Client: The target is an acetyltransferase: MIGDRSLLFNQVIIQEGTALGMECVVEDRARIGYGCVIGDRTRVVHGAYICDRVTIGADACVAGFVCDATVIGDRATVMGELVHEYTSPHLGWWGVDEEPPVVEADSVVGFGARVVGGVRIGPRSYVAAGAVVTKNVPSEHVVTGVNVHTPIGEWPGKRLSALIEHWTAPRPMR

The starting nanobody, numbered sequentially along its chain: DVQLQASGGGSVQAGGSLRLSCVASQNISRSTRIGWYRQVPGSQRERVALIAGDIVFYAGSVEGRFTISRDNAKNSIYLQMNNLKPEDSAVYYCRADIPPSYWGQGTQVTVSS

A model of the two together, with the target as the first chain:
Amino acid sequence: MIGDRSLLFNQVIIQEGTALGMECVVEDRARIGYGCVIGDRTRVVHGAYICDRVTIGADACVAGFVCDATVIGDRATVMGELVHEYTSPHLGWWGVDEEPPVVEADSVVGFGARVVGGVRIGPRSYVAAGAVVTKNVPSEHVVTGVNVHTPIGEWPGKRLSALIEHWTAPRPMR
Amino acid sequence: DVQLQASGGGSVQAGGSLRLSCVASQNISRSTRIGWYRQVPGSQRERVALIAGDIVFYAGSVEGRFTISRDNAKNSIYLQMNNLKPEDSAVYYCRADIPPSYWGQGTQVTVSS
């Protein structure tokens, strides 16, 4: 099912049982697996590979690789890779039944970042480009390198100022 | 295997309320997608509401009237149904989106005019 005014670009694949909300954009060569649910106004960026049973909220922006059963919250931006650990000795042919990553609302997973296994990225957190996350990230933290967590209020410089302003601004009534 | 048992159905007049409960046989991860579904005899099962983490989705026919919630301490998922209509009469099921998935027994909801 594809909601009203959603746009599908060239060479998109959307598998059975997947539902997209209204006003979504699915860009060139994106693939969305079986049984996914994607909220309104979400953008699936070109070349994204979304596996099976993934849940994505509204107003999100998702690229990269997203493993089975991943949960991505409203207004999240995911430009990295969300993967299982693959430690189960017998993977079912229906898909992987391991705990997936969870990216909570308003968080950013930067380009080339890798989030591995059943970890939670707490809301309003920023995973820097190329970071490796194998531990839960508390809300309002910056992650750099390999599991280096810094509270966002302690982060030096001005590069995150616009994002912080966005998080603290009143949301439009809709 | 995880077993899910729906309960809390009954008969109510139009405009009334019911609260359905779904109890899991074992702990279910907060991120696991769980749904409420309903079926009228002779029809396909209809998705009513989903919850995964903090994300919820509702069928258009129930949005604004139904609320899905989760109590992790009790391994329970709830469906609060307000302003019930005769069209809401069905057998209600809950199901976790974990391979392999099985349907448990449902609970009957009957809304009279």

Consultant: Every structure and outcome here is a computational prediction, and none comes from an assay.

Client: Evaluate the binder replacements L50F and P99L: better binder, worse binder, or equivalent?

Consultant: A far worse binder, by prediction. In the starting design, L50 in CDR2 rests against target V37, and P99 in CDR3 against target R53 and W94. The variant has no reliable placement on the target. Extra bulk or the loss of proline's rigidity could be responsible, but the replacements can't be judged separately.

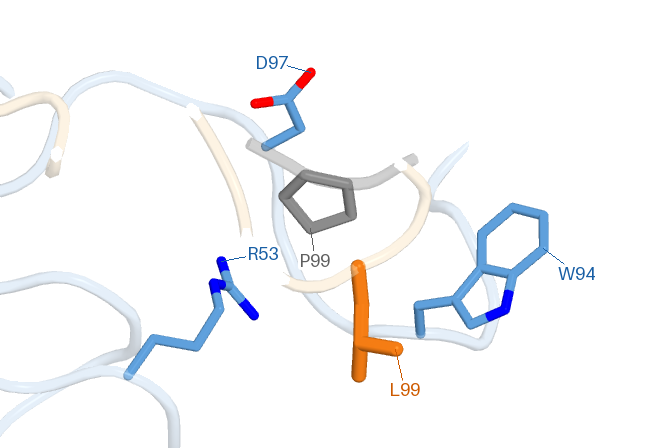
P99L near target R53, W94 and D97, with the variant laid onto the earlier pose (in close-ups, old side chains are gray, new ones orange and target residues blue). In every panel, a dashed line is a polar contact in that particular model; the description keeps to bonds found in a majority of the models.

Client: Is S31N with R33L, both in CDR1, harmful or helpful?

Consultant: Very harmful to predicted binding, apparently. Binder S31 hydrogen-bonds to target E99. Binder R33 lies along target R53 and hydrogen-bonds to target T55 and the G35 backbone. Leucine's side chain can't make those bonds, which may be why no convincing complex emerges, though S31N could contribute.

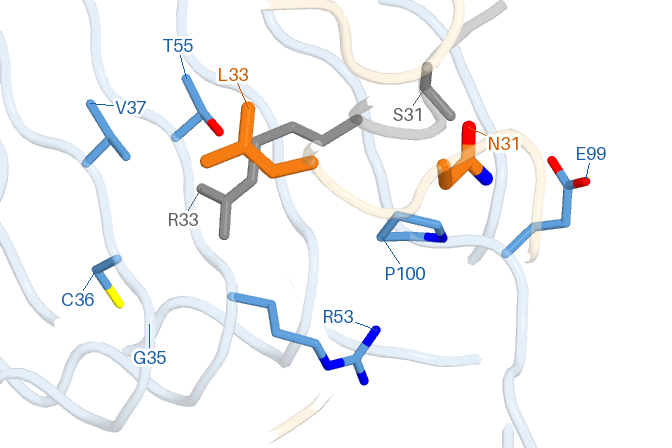
R33L and S31N with target G35, C36, V37, R53, T55, E99 and P100.

Client: Would you keep the D54K variant or drop it?

Consultant: Drop it; predicted binding suffers badly. Binder D54 in CDR2 sits near target E104, another negative charge, so lysine might be expected to turn repulsion into attraction. Yet the variant finds no dependable pose, and the contacts don't explain why.

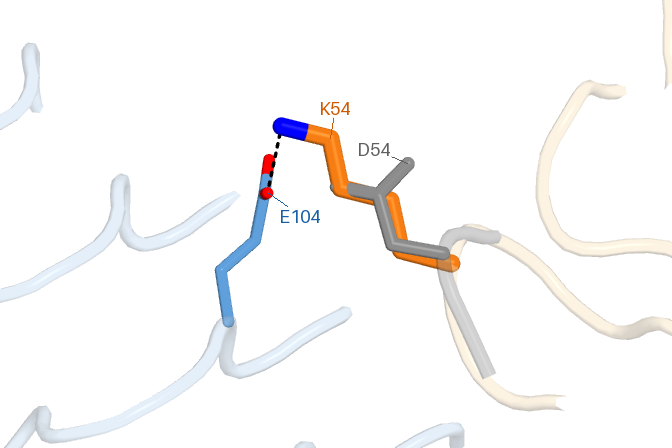
D54K with target E104.

Client: How does I55Y in CDR2 compare: better, worse or equivalent?

Consultant: Far worse, as modelled. Binder I55 nestles against target T55, G57, V71 and G73, where the glycines let a compact hydrophobic side chain approach the backbone. With tyrosine the binding position becomes uncertain, perhaps because its long ring fits that surface poorly.

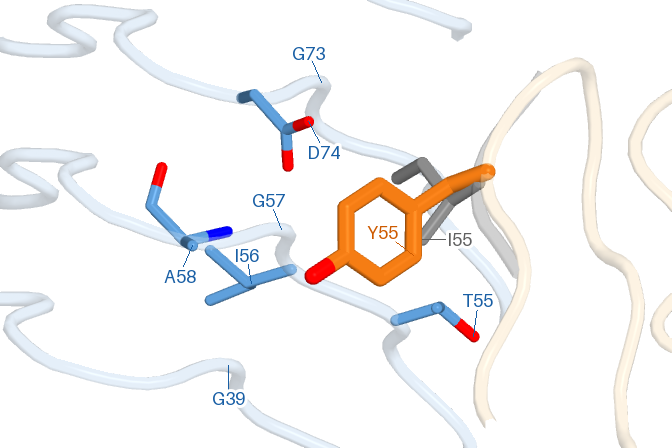
I55Y, with the variant laid onto the earlier pose, near target G39, T55, I56, G57, A58, G73 and D74.

Client: Does S31I with I55T harm or help?

Consultant: It appears to harm predicted binding greatly, leaving no trustworthy pose. Isoleucine at binder position 31 can't reproduce serine's hydrogen bond to target E99. Threonine at 55 is branched like isoleucine but offers less nonpolar surface to target V71 and its neighbours. Either loss could matter.

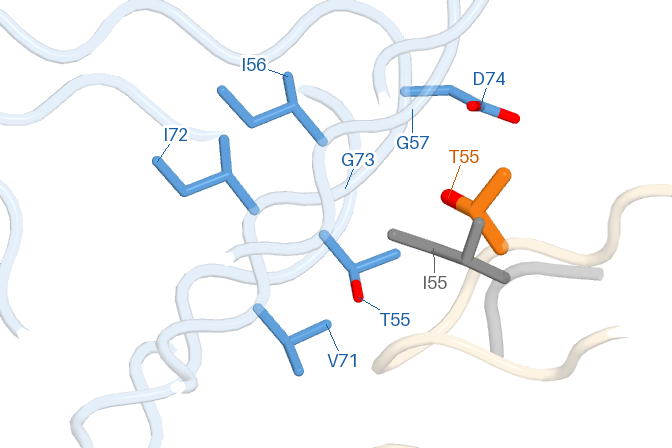
I55T, with the variant laid onto the earlier pose, near target T55, I56, G57, V71, I72, G73 and D74.

Client: Keep or drop F57P?

Consultant: Drop it; computed binding falls sharply. Binder F57 in CDR2 covers target V37, G39 and T55, and the proline variant can't be placed with any confidence. Proline removes the broad aromatic face and constrains the backbone, so both packing and local shape may suffer.

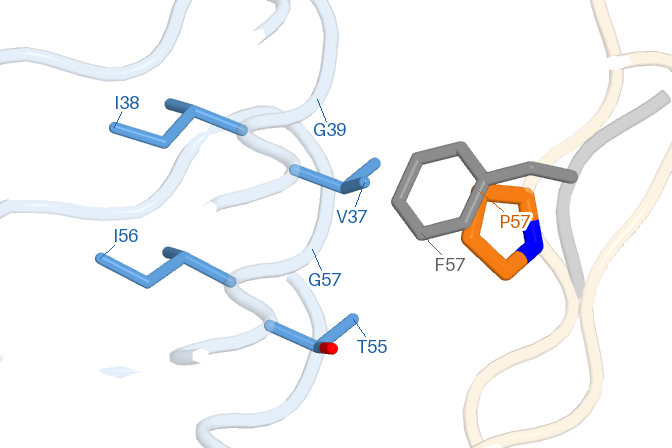
F57P with target V37, I38, G39, T55, I56 and G57.

Client: Evaluate D97G in CDR3: better, worse or equivalent?

Consultant: The prediction is a much worse binder, with no settled pose. Binder D97 only grazes target R53, so direct contact hardly explains the size of the loss. Glycine may loosen the loop, or the negative charge near that arginine may matter.

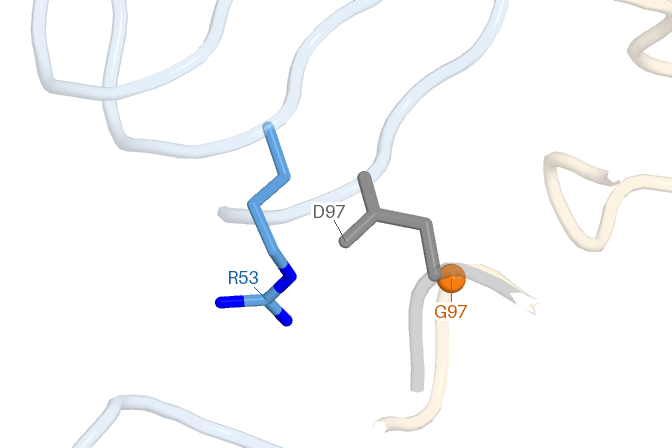
D97G, with the variant laid onto the earlier pose, near target R53.

Client: Is I55S harmful or helpful?

Consultant: Strongly harmful, the predictions suggest. Serine is too small and polar to replace binder I55 against target T55, G57, V71 and G73, and no credible complex results. Taken with tyrosine, and less directly threonine, this suggests the position needs a medium-sized hydrophobic side chain.

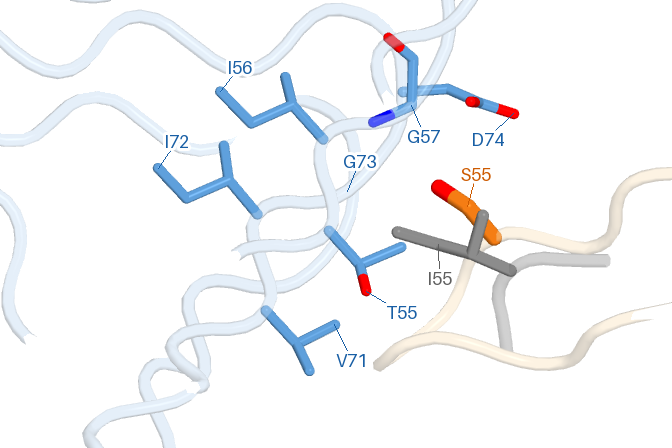
I55S, with the variant laid onto the earlier pose, near target T55, I56, G57, V71, I72, G73 and D74.

Client: Would you keep or drop the CDR3 variant with I98T and S101P?

Consultant: Keep it; predicted binding improves, and this becomes the best design so far. Neither position touches the target consistently, before or after. Elsewhere, binder R33 gains contact with target V37, while binder A52 loses target V71. Proline might stiffen the loop, or threonine suit its surroundings better, but the contacts don't show which matters. Both replacements carry forward.

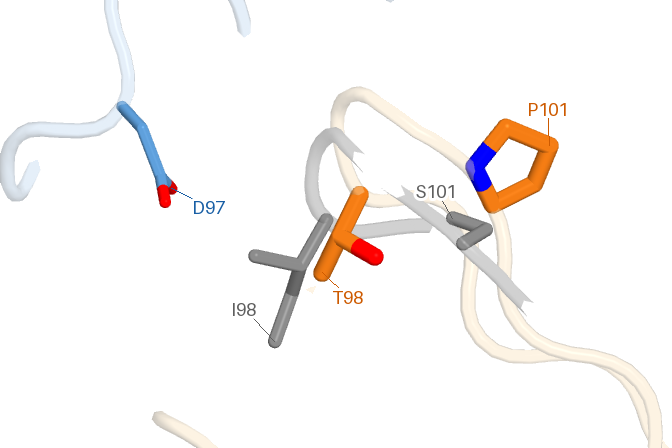
I98T and S101P with target D97.

Client: On that design, do R33K and D97Q make a better, worse or equivalent binder?

Consultant: A far worse one, computationally. In the best design so far, binder R33 touches target V37 and hydrogen-bonds to target T55 and the backbones of G35 and V54, while binder D97 leans on target R53. The variant has no clear pose. Lysine keeps the charge but lacks arginine's broad array of hydrogen-bond donors, and glutamine removes the negative charge at 97. The blame can't be divided.

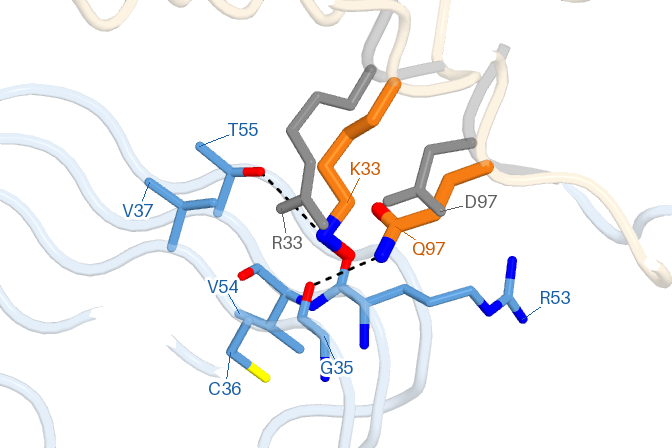
R33K and D97Q with target G35, C36, V37, R53, V54 and T55.

Client: Is binder G53L, in CDR2, harmful or helpful?

Consultant: Helpful to predicted binding, apparently. The glycine makes no lasting contact, whereas leucine settles against target V71, P100 and V102, and its backbone hydrogen-bonds to target R120. Covering that nonpolar patch is a plausible source of the gain.

The pose also shifts. Binder R30 gains a salt bridge to target E99, binder R33 adds packing against target T55, and binder I55 reaches target V102. Binder D54 is no longer close to the like charge of target E104. In exchange, binder S29 loses its hydrogen bond to target E99, and binder A52 leaves target T55. With G53L added, this is the best design so far.

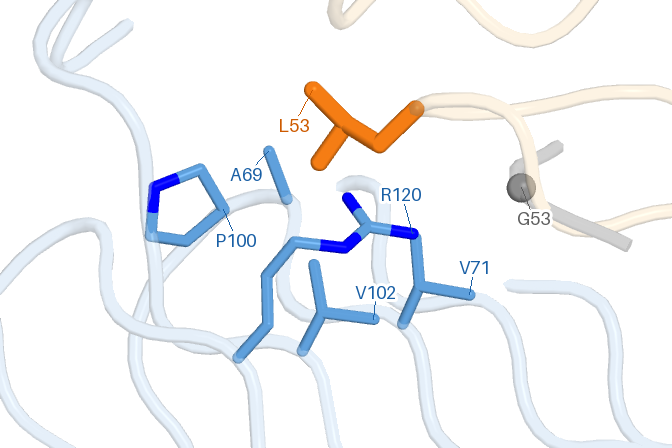
G53L with target A69, V71, P100, V102 and R120.

Client: Keep or drop the variant with binder F57Y and P100Y?

Consultant: Drop it; modelled binding suffers. Tyrosine at 57 retains phenylalanine's contacts, now target T55, G57, V71 and G73, and adds a hydrogen bond to the target I72 backbone. At CDR3 position 100, where proline has no regular contact, tyrosine meets target W94. Binder Q44 also reaches target M1, and binder A52 regains target T55 and V71.

However, binder R33 loses its bond to the target V54 backbone. That loss, or a floppier CDR3, may outweigh the additions, though neither replacement is tested alone.

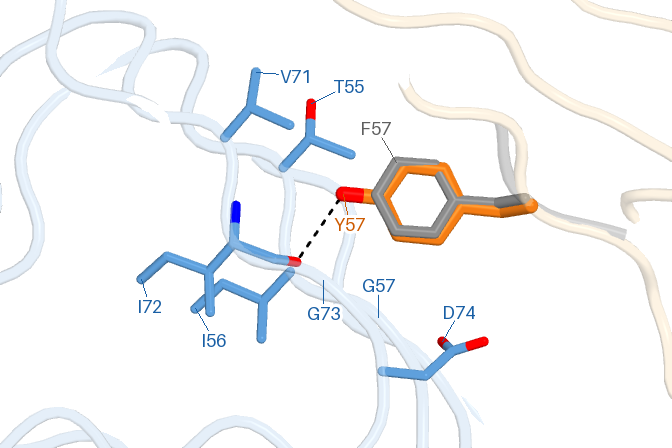
F57Y with target T55, I56, G57, V71, I72, G73 and D74.

Client: Evaluate R33Q: better, worse or equivalent?

Consultant: Much worse, by prediction, with no reliable docking position. Glutamine can hydrogen-bond, but it is shorter and neutral, and probably can't span target G35, V54 and T55 while lying against V37. This variant isolates binder R33, and agrees with the leucine and lysine variants in pointing to a need for arginine.

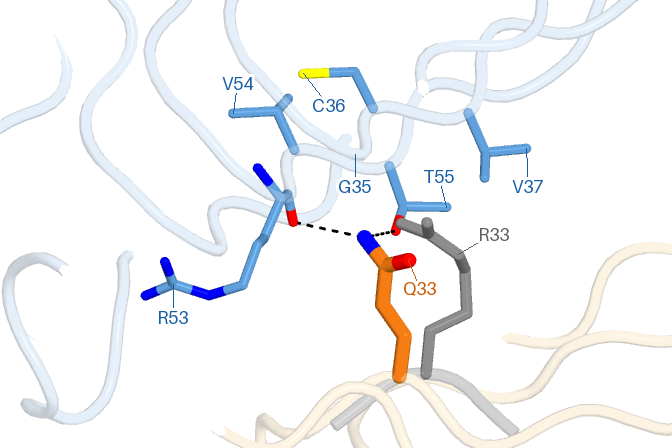
R33Q with target G35, C36, V37, R53, V54 and T55.

Client: Does R30S in CDR1 harm or help?

Consultant: It seems to harm predicted binding. Binder R30 forms a salt bridge with target E99, although it also sits near the positive target R120. Serine holds no contact, and the pose moves. Binder R33 trades its packing against target V37 and T55, and its V54 backbone bond, for contact with target R53. Binder I55 returns to target T55 and G57. The salt bridge appears to steady the pose enough to outweigh any repulsion.

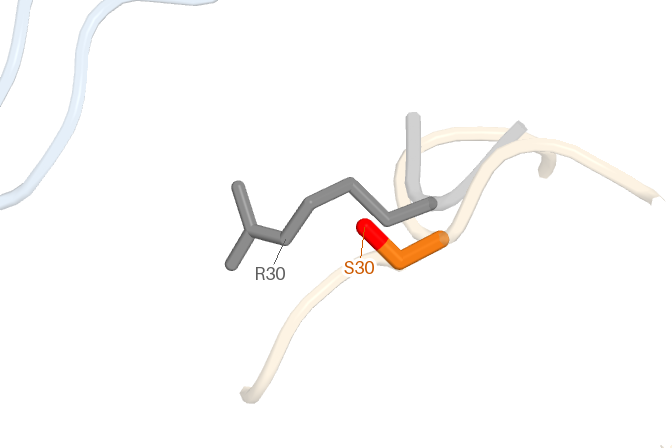
R30S, with the old binder laid onto the new pose and no target residue close enough to be drawn.

Client: Would you keep or drop the variant with R33S and F57R?

Consultant: Drop it; binding is predicted to suffer severely, and the binder takes a different pose. Serine at 33 only brushes target T55, with none of arginine's hydrogen bonds. Arginine at 57 touches target V37 instead of covering target T55, G57, V71 and G73, an uncharged surface that probably suits a ring better. Both losses may contribute.

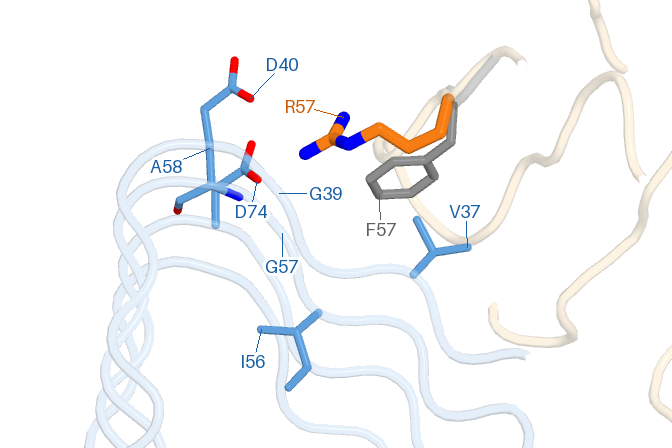
F57R, with the old binder laid onto the new pose, near target V37, G39, D40, I56, G57, A58 and D74.

Client: Which design is best overall?

Consultant: The one carrying G53L, I98T and S101P. It is predicted to bind far better than the starting design, with moderate confidence in its interface.

Its sequence is: DVQLQASGGGSVQAGGSLRLSCVASQNISRSTRIGWYRQVPGSQRERVALIALDIVFYAGSVEGRFTISRDNAKNSIYLQMNNLKPEDSAVYYCRADTPPPYWGQGTQVTVSS

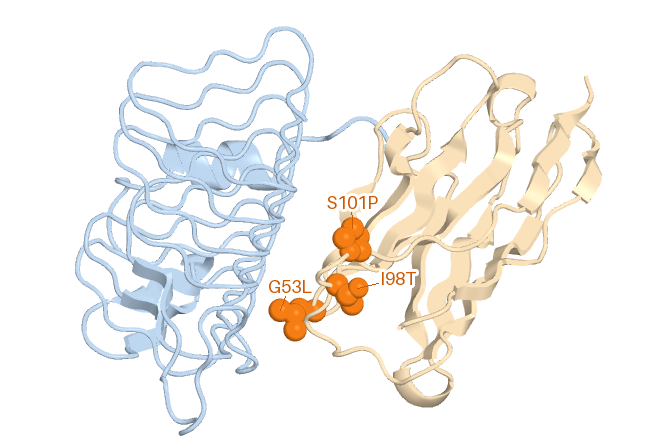
The whole final complex, with the target pale blue, the binder pale orange and side chains that differ from the start as orange spheres.

Client: What does this target want from a binder?

Consultant: The predictions favor two arginines in CDR1: R33 to hydrogen-bond with target T55 and the G35 and V54 backbones, and R30 to pair with target E99. In CDR2 they favor hydrophobic side chains, with L50 against target V37, L53 against target V71, P100 and V102, I55 against target V71, V102 and E104, and the F57 ring over target T55, G57, V71 and G73. In CDR3 they favor T98 and P101 as a pair, apparently for indirect reasons.

They argue against replacing either arginine, putting a small polar residue or a bulky ring at binder position 55, and using proline at 57 or glycine at 97. They also disfavor lysine at 54, despite the nearby negative charge in the starting pose. Added contacts seem to offer little when the hydrogen bonds of binder R33 are disturbed.